The target is a UspA domain protein from Halobacteriales: MYDRVLVPTDGSEGTNEAVTHAIDIAEQYGATLHTLYVVESTRSNETPDDDPLHRVQEAGQKAVDRIVKRAQDAGVTSVEATVTRGVPATEILTYVTEMEIDIAVMATAGRSGESRDLLGSISESVVRESPVPVLLVNVGEAV

The starting antibody Fv, numbered sequentially along each chain, is: VH: DVQLQESGPSLVKPSQTLSLTCSVTGDSVTKGLWSWIRKFPGNRLEYMGYVLLKEYIYYNPSLKSRISITRDTSKNQYYLDLNSVTTEDTATYYCANTATGYWGQGTLVTVSA VL: DIVLTQSPATLSVTPGNSVSLSCRASQSISSMLHWYQQKSHESPRLLIKAASRLLSGIPSRFSGSGSGTDFTLSINSVETEDFGMYFCQQFYDGQRTFGGGTKLEIK

Backbone model:
């Protein structure tokens, strides 16, 4: 059925409901939960001593670590967490393809919030191109 | 049963464009990750770039504006163009889907006058 | 750029003995590393996906481990068909690079 479930996160509250659904799916199917935080690639990957970039990477690591703990507490026995750098939609689709993800679970909005069309640009891009099912989770009215 | 096969010239002169074709059977070039990799004399491998799904592309920064990877979905083929070649571009060129592990047999391209 | 350093460059082993091949990344790449075998006159063969996932059809004497910066490919009881080149390849953050390779040869 599902062996590998991906939930991308940007660390915001907007992704919390998607994480809850992803954990529930992974627990119900005995799947591995994958969580992915993408540090946006407008920064060069050749600037490892950039303090702002390092701080964003640390925030990303904390975000995925919280999800790992939530998943373990809920009974998910296999969890993989990744912080990577790149263009979010590209990195999510690459991860889905190379890690052989079976389903992606995504919030309809993320860090940037509201839209009348109910999709953020990242989730819209992923849905358009995804080779696997994408479960879209409405965040409560994006504030 | 996925198969990849490279085709193109075995000899190219310096400053010309090296153009190779990868023919794919058993899978669609519009899905998955389709790559070009080359192996230099001395067993060094270089990942040149890929096209991902319908519209995502990666090029190795060392090849920058010299490289282009394109597709023809009606023929189920994808292509490598490498501009302004030098003798340092002499290598065995592979097309591959590195996510699934399917590779072509490789084709040796020599760049010489 | 992410640099992968493989060591040793050459490893001589008597068939029947076990070996470990090292791949070290210049920065953390999570588990986003593949292992390939390449024999003379052949295309690379994917052995291990995502640090530890053994591909179907690859003998169980092969295994992979590690995450972050340090990765190991282990071959339990090397057979004569195992001699050749071994490469690691990372796929972190959209980039793709190979290690310099380890040559496994008969002692």
């Amino acid at each position: 059925m599902y062996d590998r479930v991906l939930v991308p996160t940007d660390g915001s509250e907007g992704t919390n409901e998607a994480v809850t659904h992803a954990i529930d799916i992974a627990e119900q199917y005995g799947a591995t939960l994958h969580t992915l935080y993408v540090v946006e690639s407008t920064r060069s990957n050749e600037t490892p001593d950039d303090d702002p970039l390092h701080r964003v990477q640390e925030a990303g690591q904390k975000a995925v670590d919280r999800i790992v703990k939530r998943a373990q507490d809920a009974g998910v026995t296999s969890v993989e967490a990744t912080v990577t750098r790149g263009v979010p939609a590209t990195e999510i689709l690459t991860y889905v393809t190379e890690m052989e993800i079976d389903i992606a679970v995504m919030a309809t909005a993320g860090r940037s919030g509201e839209s009348r069309d109910l999709l953020g640009s990242i989730s819209e891009s992923v849905v358009r191109e995804s080779p696997v099912p994408v479960l879209l989770v409405n965040v409560g009215e994006a504030v | 049963d996925v198969q990849l096969q490279e085709s193109g010239p075995s000899l190219v002169k310096p400053s010309q464009t090296l153009s190779l074709t990868c023919s794919v059977t058993g899978d669609s070039v519009t899905k998955g990750l389709w790559s070009w990799i080359r192996k230099f004399p001395g067993n060094r491998l270089e990942y040149m770039g890929y096209v991902l799904l319908k519209e995502y592309i990666y090029y190795n920064p060392s090849l920058k504006s010299r490289i282009s990877i394109t597709r023809d979905t009606s023929k189920n083929q994808y292509y490598l163009d490498l501009n302004s070649v030098t003798t340092e571009d002499t290598a065995t060129y592979y097309c591959a889907n590195t996510a699934t592990g399917y590779w072509g047999q490789g084709t040796l391209v020599t760049v010489s006058a | 750029d992410i640099v992968l350093t493989q060591s040793p460059a050459t490893l001589s082993v008597t068939p029947g003995n076990s070996v470990s091949l090292s791949c070290r990344a210049s920065q953390s790449i999570s588990s986003m590393l593949h292992w390939y075998q390449q024999k003379s006159h052949e295309s690379p063969r994917l052995l291990i996906k995502a640090a530890s996932r053994l591909l179907s059809g690859i003998p169980s004497r092969f295994s992979g481990s590690g995450s972050g910066t340090d990765f190991t490919l282990s071959i339990n009881s090397v057979e004569t068909e195992d001699f050749g080149m071994y490469f690691c390849q990372q796929f972190y953050d959209g980039q793709r690079t190979f290690g310099g390779g380890t040559k496994l040869e008969i002692k």

All structures and binding effects reported here come from prediction, not measurement.

## Mutant 1

The predicted outcome of VH L53A/VL R53E is a loss of binding relative to the parent, the best design so far. VH Ala53 keeps contact with target Glu129 but gives up Leu93 and Pro131 (residues without a chain label are the target's). VL Glu53 turns a repulsion from Arg4 into a salt bridge, but loses packing and a backbone hydrogen bond at Met99 and lies near acidic Glu80. These costs may outweigh the new bridge.

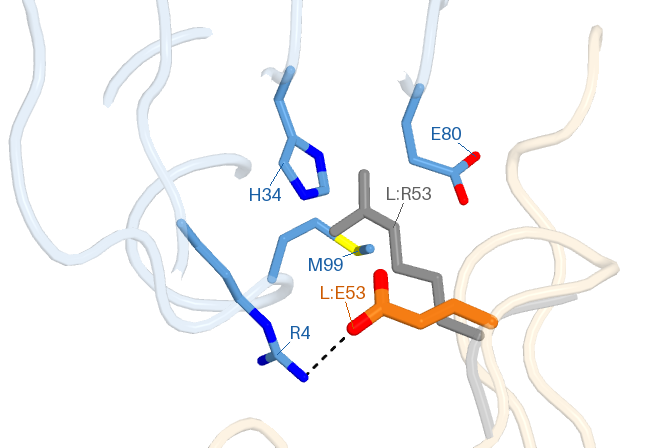
VL R53E near target Arg4, Glu80 and Met99, with the old side chain gray, the new one orange and target residues blue. Here and below, any dashes link polar atoms that lie close in one sampled model; the discussion ignores those that don't recur across predictions.

## Mutant 2

Introduced into the starting design, VL M32N/K49R greatly impairs predicted binding. VL Met32 packs against Tyr95, whereas asparagine hydrogen-bonds to Thr84 instead. VL Arg49 preserves the lysine's salt bridge to Glu100 and its bond to the Glu98 backbone. The lost hydrophobic contact is therefore the likelier cause, although VL Phe91 also leaves Glu98.

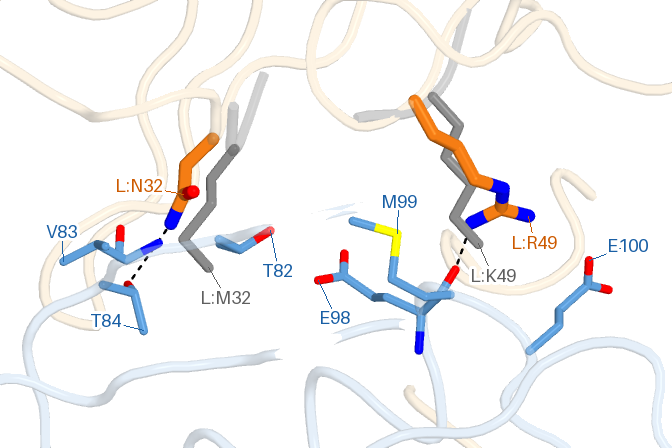
VL M32N/K49R with target Thr84, Glu98, Met99 and Glu100.

## Mutant 3

The pair VH L52F/A99S outperforms the parent in the prediction and is carried forward. VH Phe52 meets the same helical residues as leucine, Leu93, Thr94 and Thr97, and its broader ring may cover them better. VH Ser99 only grazes Thr97 and Glu98, against which alanine packs, while VL Arg53 gains a salt bridge to Glu100. Neither mutation can be credited alone.

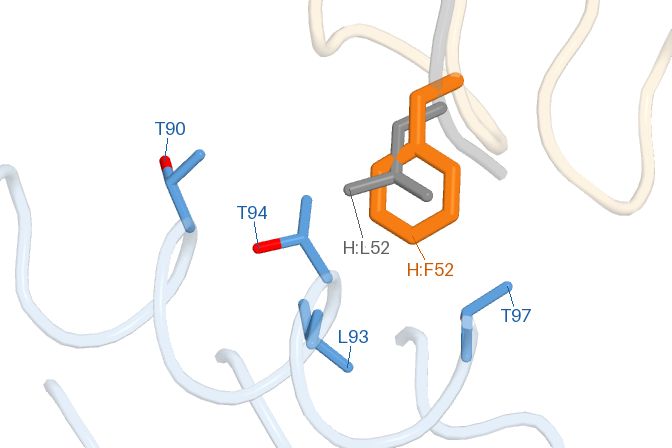
VH L52F with target Leu93, Thr94 and Thr97.

## Mutant 4

According to the prediction, VH S99Y/VL K49T binds worse than the new parent. VH Tyr99 restores packing against Thr97 and Glu98, but the short, neutral VL Thr49 cannot keep the salt bridge to Glu100. VL His34 also loses its hydrogen bond to Glu98. Added bulk apparently does not replace these polar contacts.

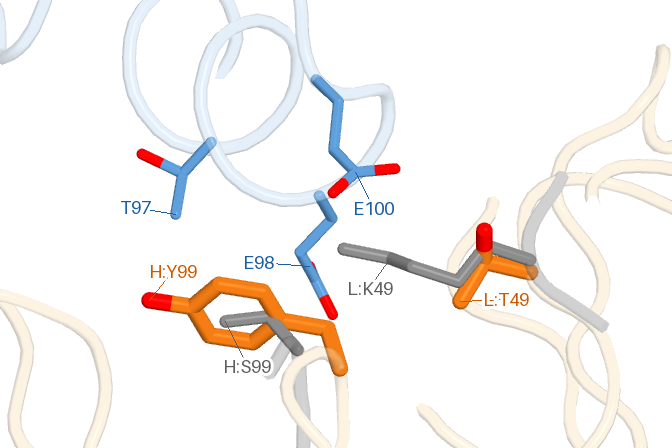
VH S99Y/VL K49T with target Thr97, Glu98 and Glu100.

## Mutant 5

In this model, VH L53A/VL S31K leaves binding about the same, and the parent is kept. VL Lys31 replaces a hydrogen bond to Glu80 with a salt bridge, while VH Ala53 again loses Leu93. The effects may cancel, or both may be small, which would implicate VL R53E in mutant 1.

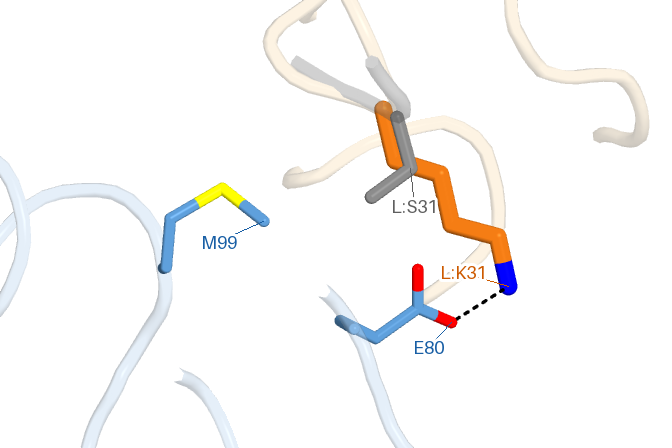
VL S31K with target Glu80 and Met99.

## Mutant 6

Benchmarked against the parent, VL S30T/Y92K ranks higher for predicted binding and replaces it. VL Thr30 retains serine's hydrogen bond and packing at Thr82. VL Lys92 no longer packs against Val83, but still bonds to its backbone and lies against Thr82 and Thr84. VL Gly94 gains a backbone hydrogen bond with Arg85, and VL His34 now packs against Glu98, so the benefit may be indirect.

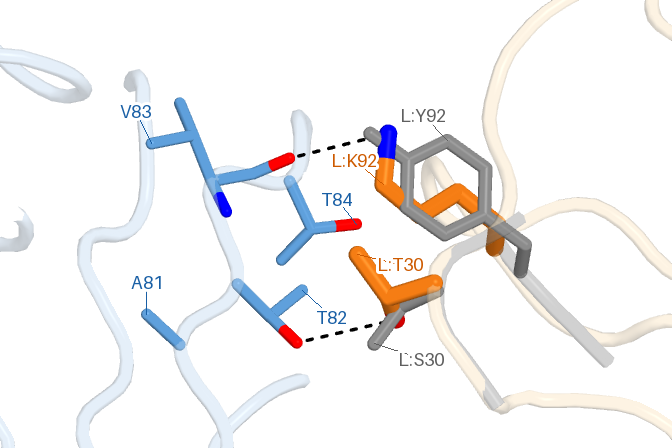
VL S30T/Y92K with target Thr82, Val83 and Thr84.

## Mutant 7

The computed outcome of VH L33Y/VL F91E is a large loss of binding. VH Tyr33 gains a hydrogen bond to Thr94, where leucine only brushes Glu98. However, VL Glu91 replaces a ring resting on Glu98 and Met99 with a negative charge beside Glu98, which also loses its bond to VL His34. Repulsion between the carboxylates is a plausible cause.

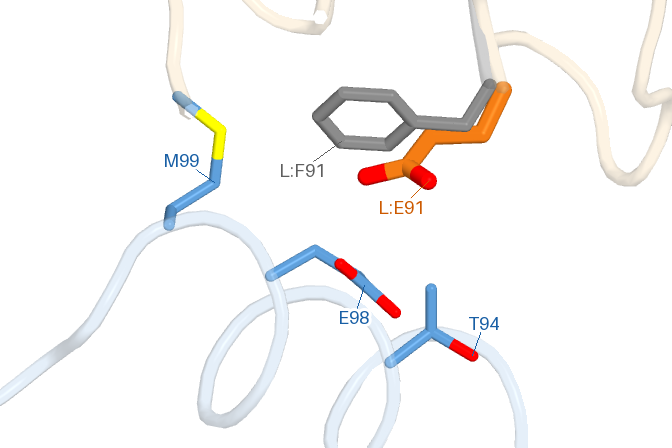
VL F91E with target Thr94, Glu98 and Met99.

## Mutant 8

When introduced into the parent, VH Y56S/VL F91M has little effect on predicted binding and is not retained. VH Ser56 trades packing against Thr90, Leu93 and Glu129 for a hydrogen bond to Thr90. VL Met91 keeps Glu98 but loses Met99, which VL Met32 now covers. Neither aromatic ring seems essential.

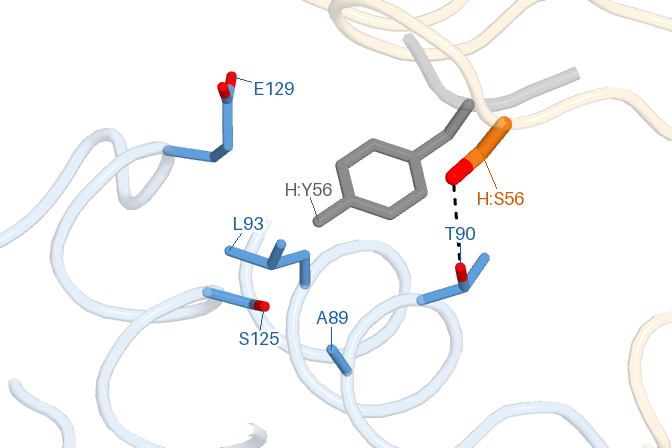
VH Y56S with target Thr90, Leu93 and Glu129.

## Mutant 9

The pair VH F52Y/VL G94P is predicted to underperform the parent. VH Tyr52 keeps the ring's packing and adds hydrogen bonds to Thr97 and the Leu93 backbone. VL Pro94, which has no amide hydrogen, touches Arg85 without glycine's backbone bond. The backbone bond from VL Asp93 to Thr84 also disappears, as does the bond from VL His34 to Glu98, suggesting that proline disturbs the fit of VL.

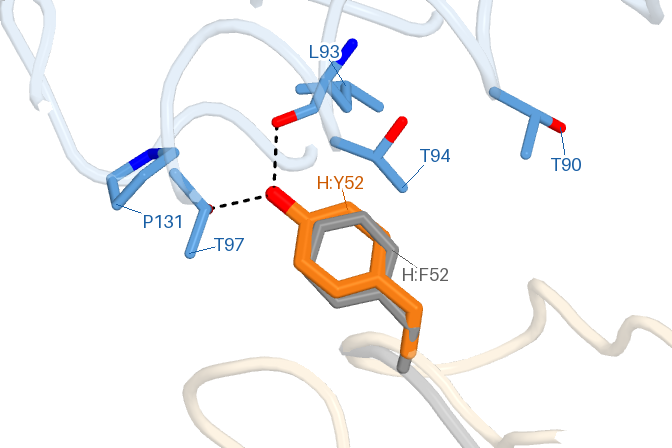
VH F52Y with target Leu93, Thr94 and Thr97.

## Mutant 10

According to the prediction, VL F91L/D93Q binds worse than the parent. VL Leu91 loses Met99, but so does the tolerated methionine of mutant 8. The likelier cause is VL Gln93, which scarcely reaches Thr84 and Arg85, whereas aspartate hydrogen-bonds to both. The neighboring bond between VL Gly94 and Arg85 is lost too.

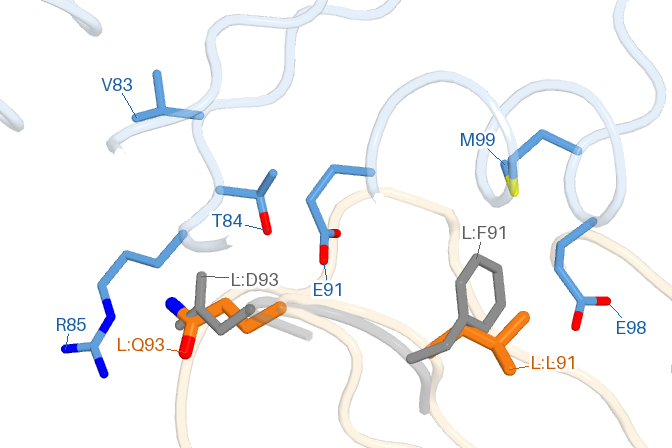
VL F91L/D93Q with target Thr84, Arg85, Glu98 and Met99.

## Mutant 11

In this model, VL S31Y/D93E leaves the antibody far worse at binding. VL Tyr31 rests against Glu80 without serine's hydrogen bond. VL Glu93 gains a salt bridge to Arg85, but of aspartate's hydrogen bonds it keeps only the one from its backbone to Thr84. VL Gly94 also loses Arg85, and VL Lys92 loses Thr82. The longer side chains may push the loops out of place along the target strand.

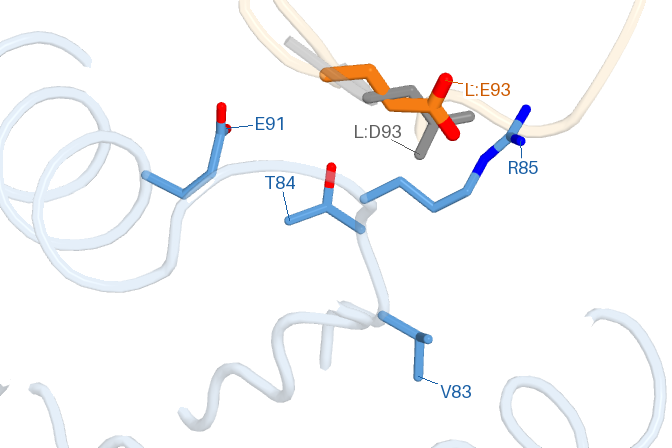
VL D93E with target Thr84 and Arg85.

## Mutant 12

Against the parent, VH L33Q/Y56E ranks about equally for predicted binding and is not kept. VH residue 33 stays marginal, brushing Thr94 instead of Glu98. VH Glu56 leaves Thr90, Leu93 and Glu129 for Val87, while VH Phe52 shifts from Thr94 and Thr97 to Thr90. The contacts do not explain why this rearrangement costs so little.

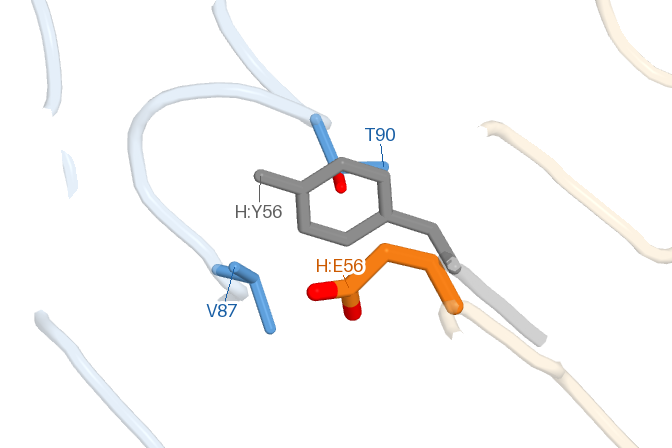
VH Y56E with target Val87 and Thr90.

## Mutant 13

The predicted outcome of VH F52L/VL K92P is a large loss of binding. VH Leu52 touches the same residues as phenylalanine, though it undoes part of mutant 3. VL Pro92 loses the hydrogen bond to the Val83 backbone and the packing against Thr82, and hardly meets Thr84. Both tyrosine and lysine make that bond, so its loss may matter, but the reversion could also contribute.

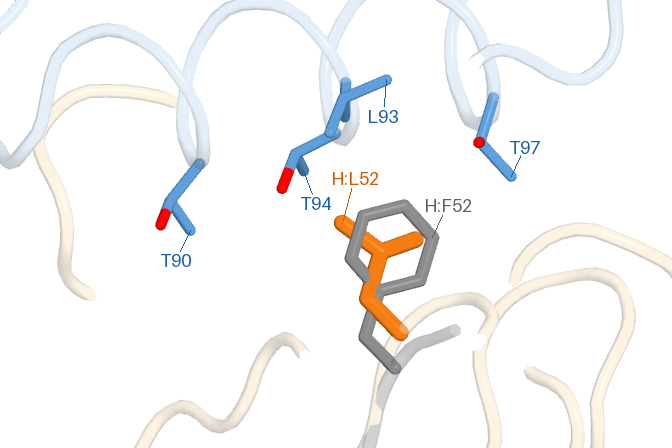
VH F52L with target Leu93, Thr94 and Thr97.

## Mutant 14

Introducing VH Y56M/VL K49R leaves modelled binding essentially unchanged, and the parent stands. VH Met56 keeps Thr90 and Leu93 and exchanges Glu129 for Ala89. VL Arg49 maintains the salt bridge to Glu100. Either basic residue seems to serve, which supports VL M32N as the main liability in mutant 2.

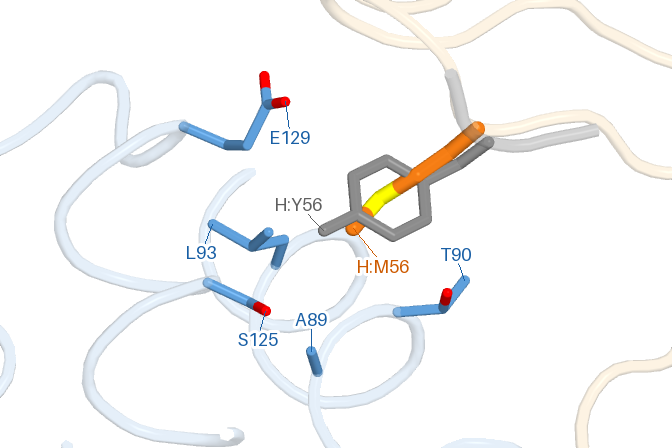
VH Y56M with target Ala89, Thr90, Leu93 and Glu129.

## Mutant 15

The pair VH Y56N/VL R96Y roughly matches the parent in predicted binding and is not adopted. VH Asn56 loses Leu93 but hydrogen-bonds to Thr90 and Glu129. VL Tyr96 replaces the salt bridge to Glu98 with a hydrogen bond and packing, suggesting that a neutral donor can suffice here.

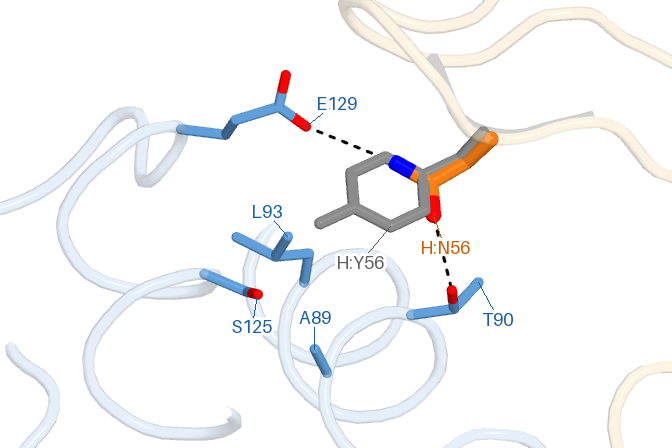
VH Y56N with target Thr90, Leu93 and Glu129.

## What the predictions favor

The best design is mutant 6, which carries VH L52F/A99S and VL S30T/Y92K. It is predicted to bind far better than the starting antibody, with a confidently modelled interface.

Its sequence is: VH: DVQLQESGPSLVKPSQTLSLTCSVTGDSVTKGLWSWIRKFPGNRLEYMGYVFLKEYIYYNPSLKSRISITRDTSKNQYYLDLNSVTTEDTATYYCANTSTGYWGQGTLVTVSA VL: DIVLTQSPATLSVTPGNSVSLSCRASQSITSMLHWYQQKSHESPRLLIKAASRLLSGIPSRFSGSGSGTDFTLSINSVETEDFGMYFCQQFKDGQRTFGGGTKLEIK

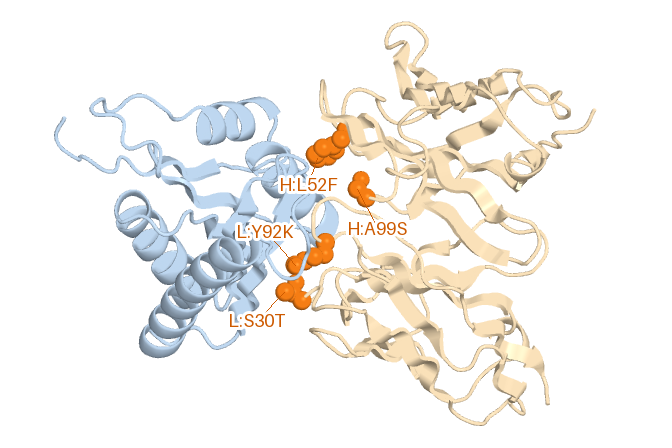
The final complex, with the target pale blue, the binder pale orange and the side chains that differ from the start as orange spheres.

Because the mutations come in pairs, preferences at single positions remain inferences. The predictions favor a VL CDR3 that hydrogen-bonds along the target strand from Val83 to Arg85, using VL Lys92, Asp93 and Gly94. Nearby, the small hydroxyl side chains of VL Thr30 and Ser31 engage Thr82 and Glu80.

Around Glu98, Met99 and Glu100, they favor a basic residue at VL 49, hydrogen-bond donors at VL 34 and 96, and probably arginine at VL 53. Hydrophobic cover comes from phenylalanine or methionine at VL 91 and from VL Met32 on Tyr95. VH Phe52 suits the helix face at Leu93, Thr94 and Thr97, whereas VH 56 accepts widely different side chains.

The predictions disfavor proline at VL 92 or 94, a longer side chain at VL 93, a small polar residue at VL 32, loss of the charge at VL 49 and an acid beside Glu98. A new salt bridge or hydrogen bond is not expected to help if these existing contacts are lost along the way.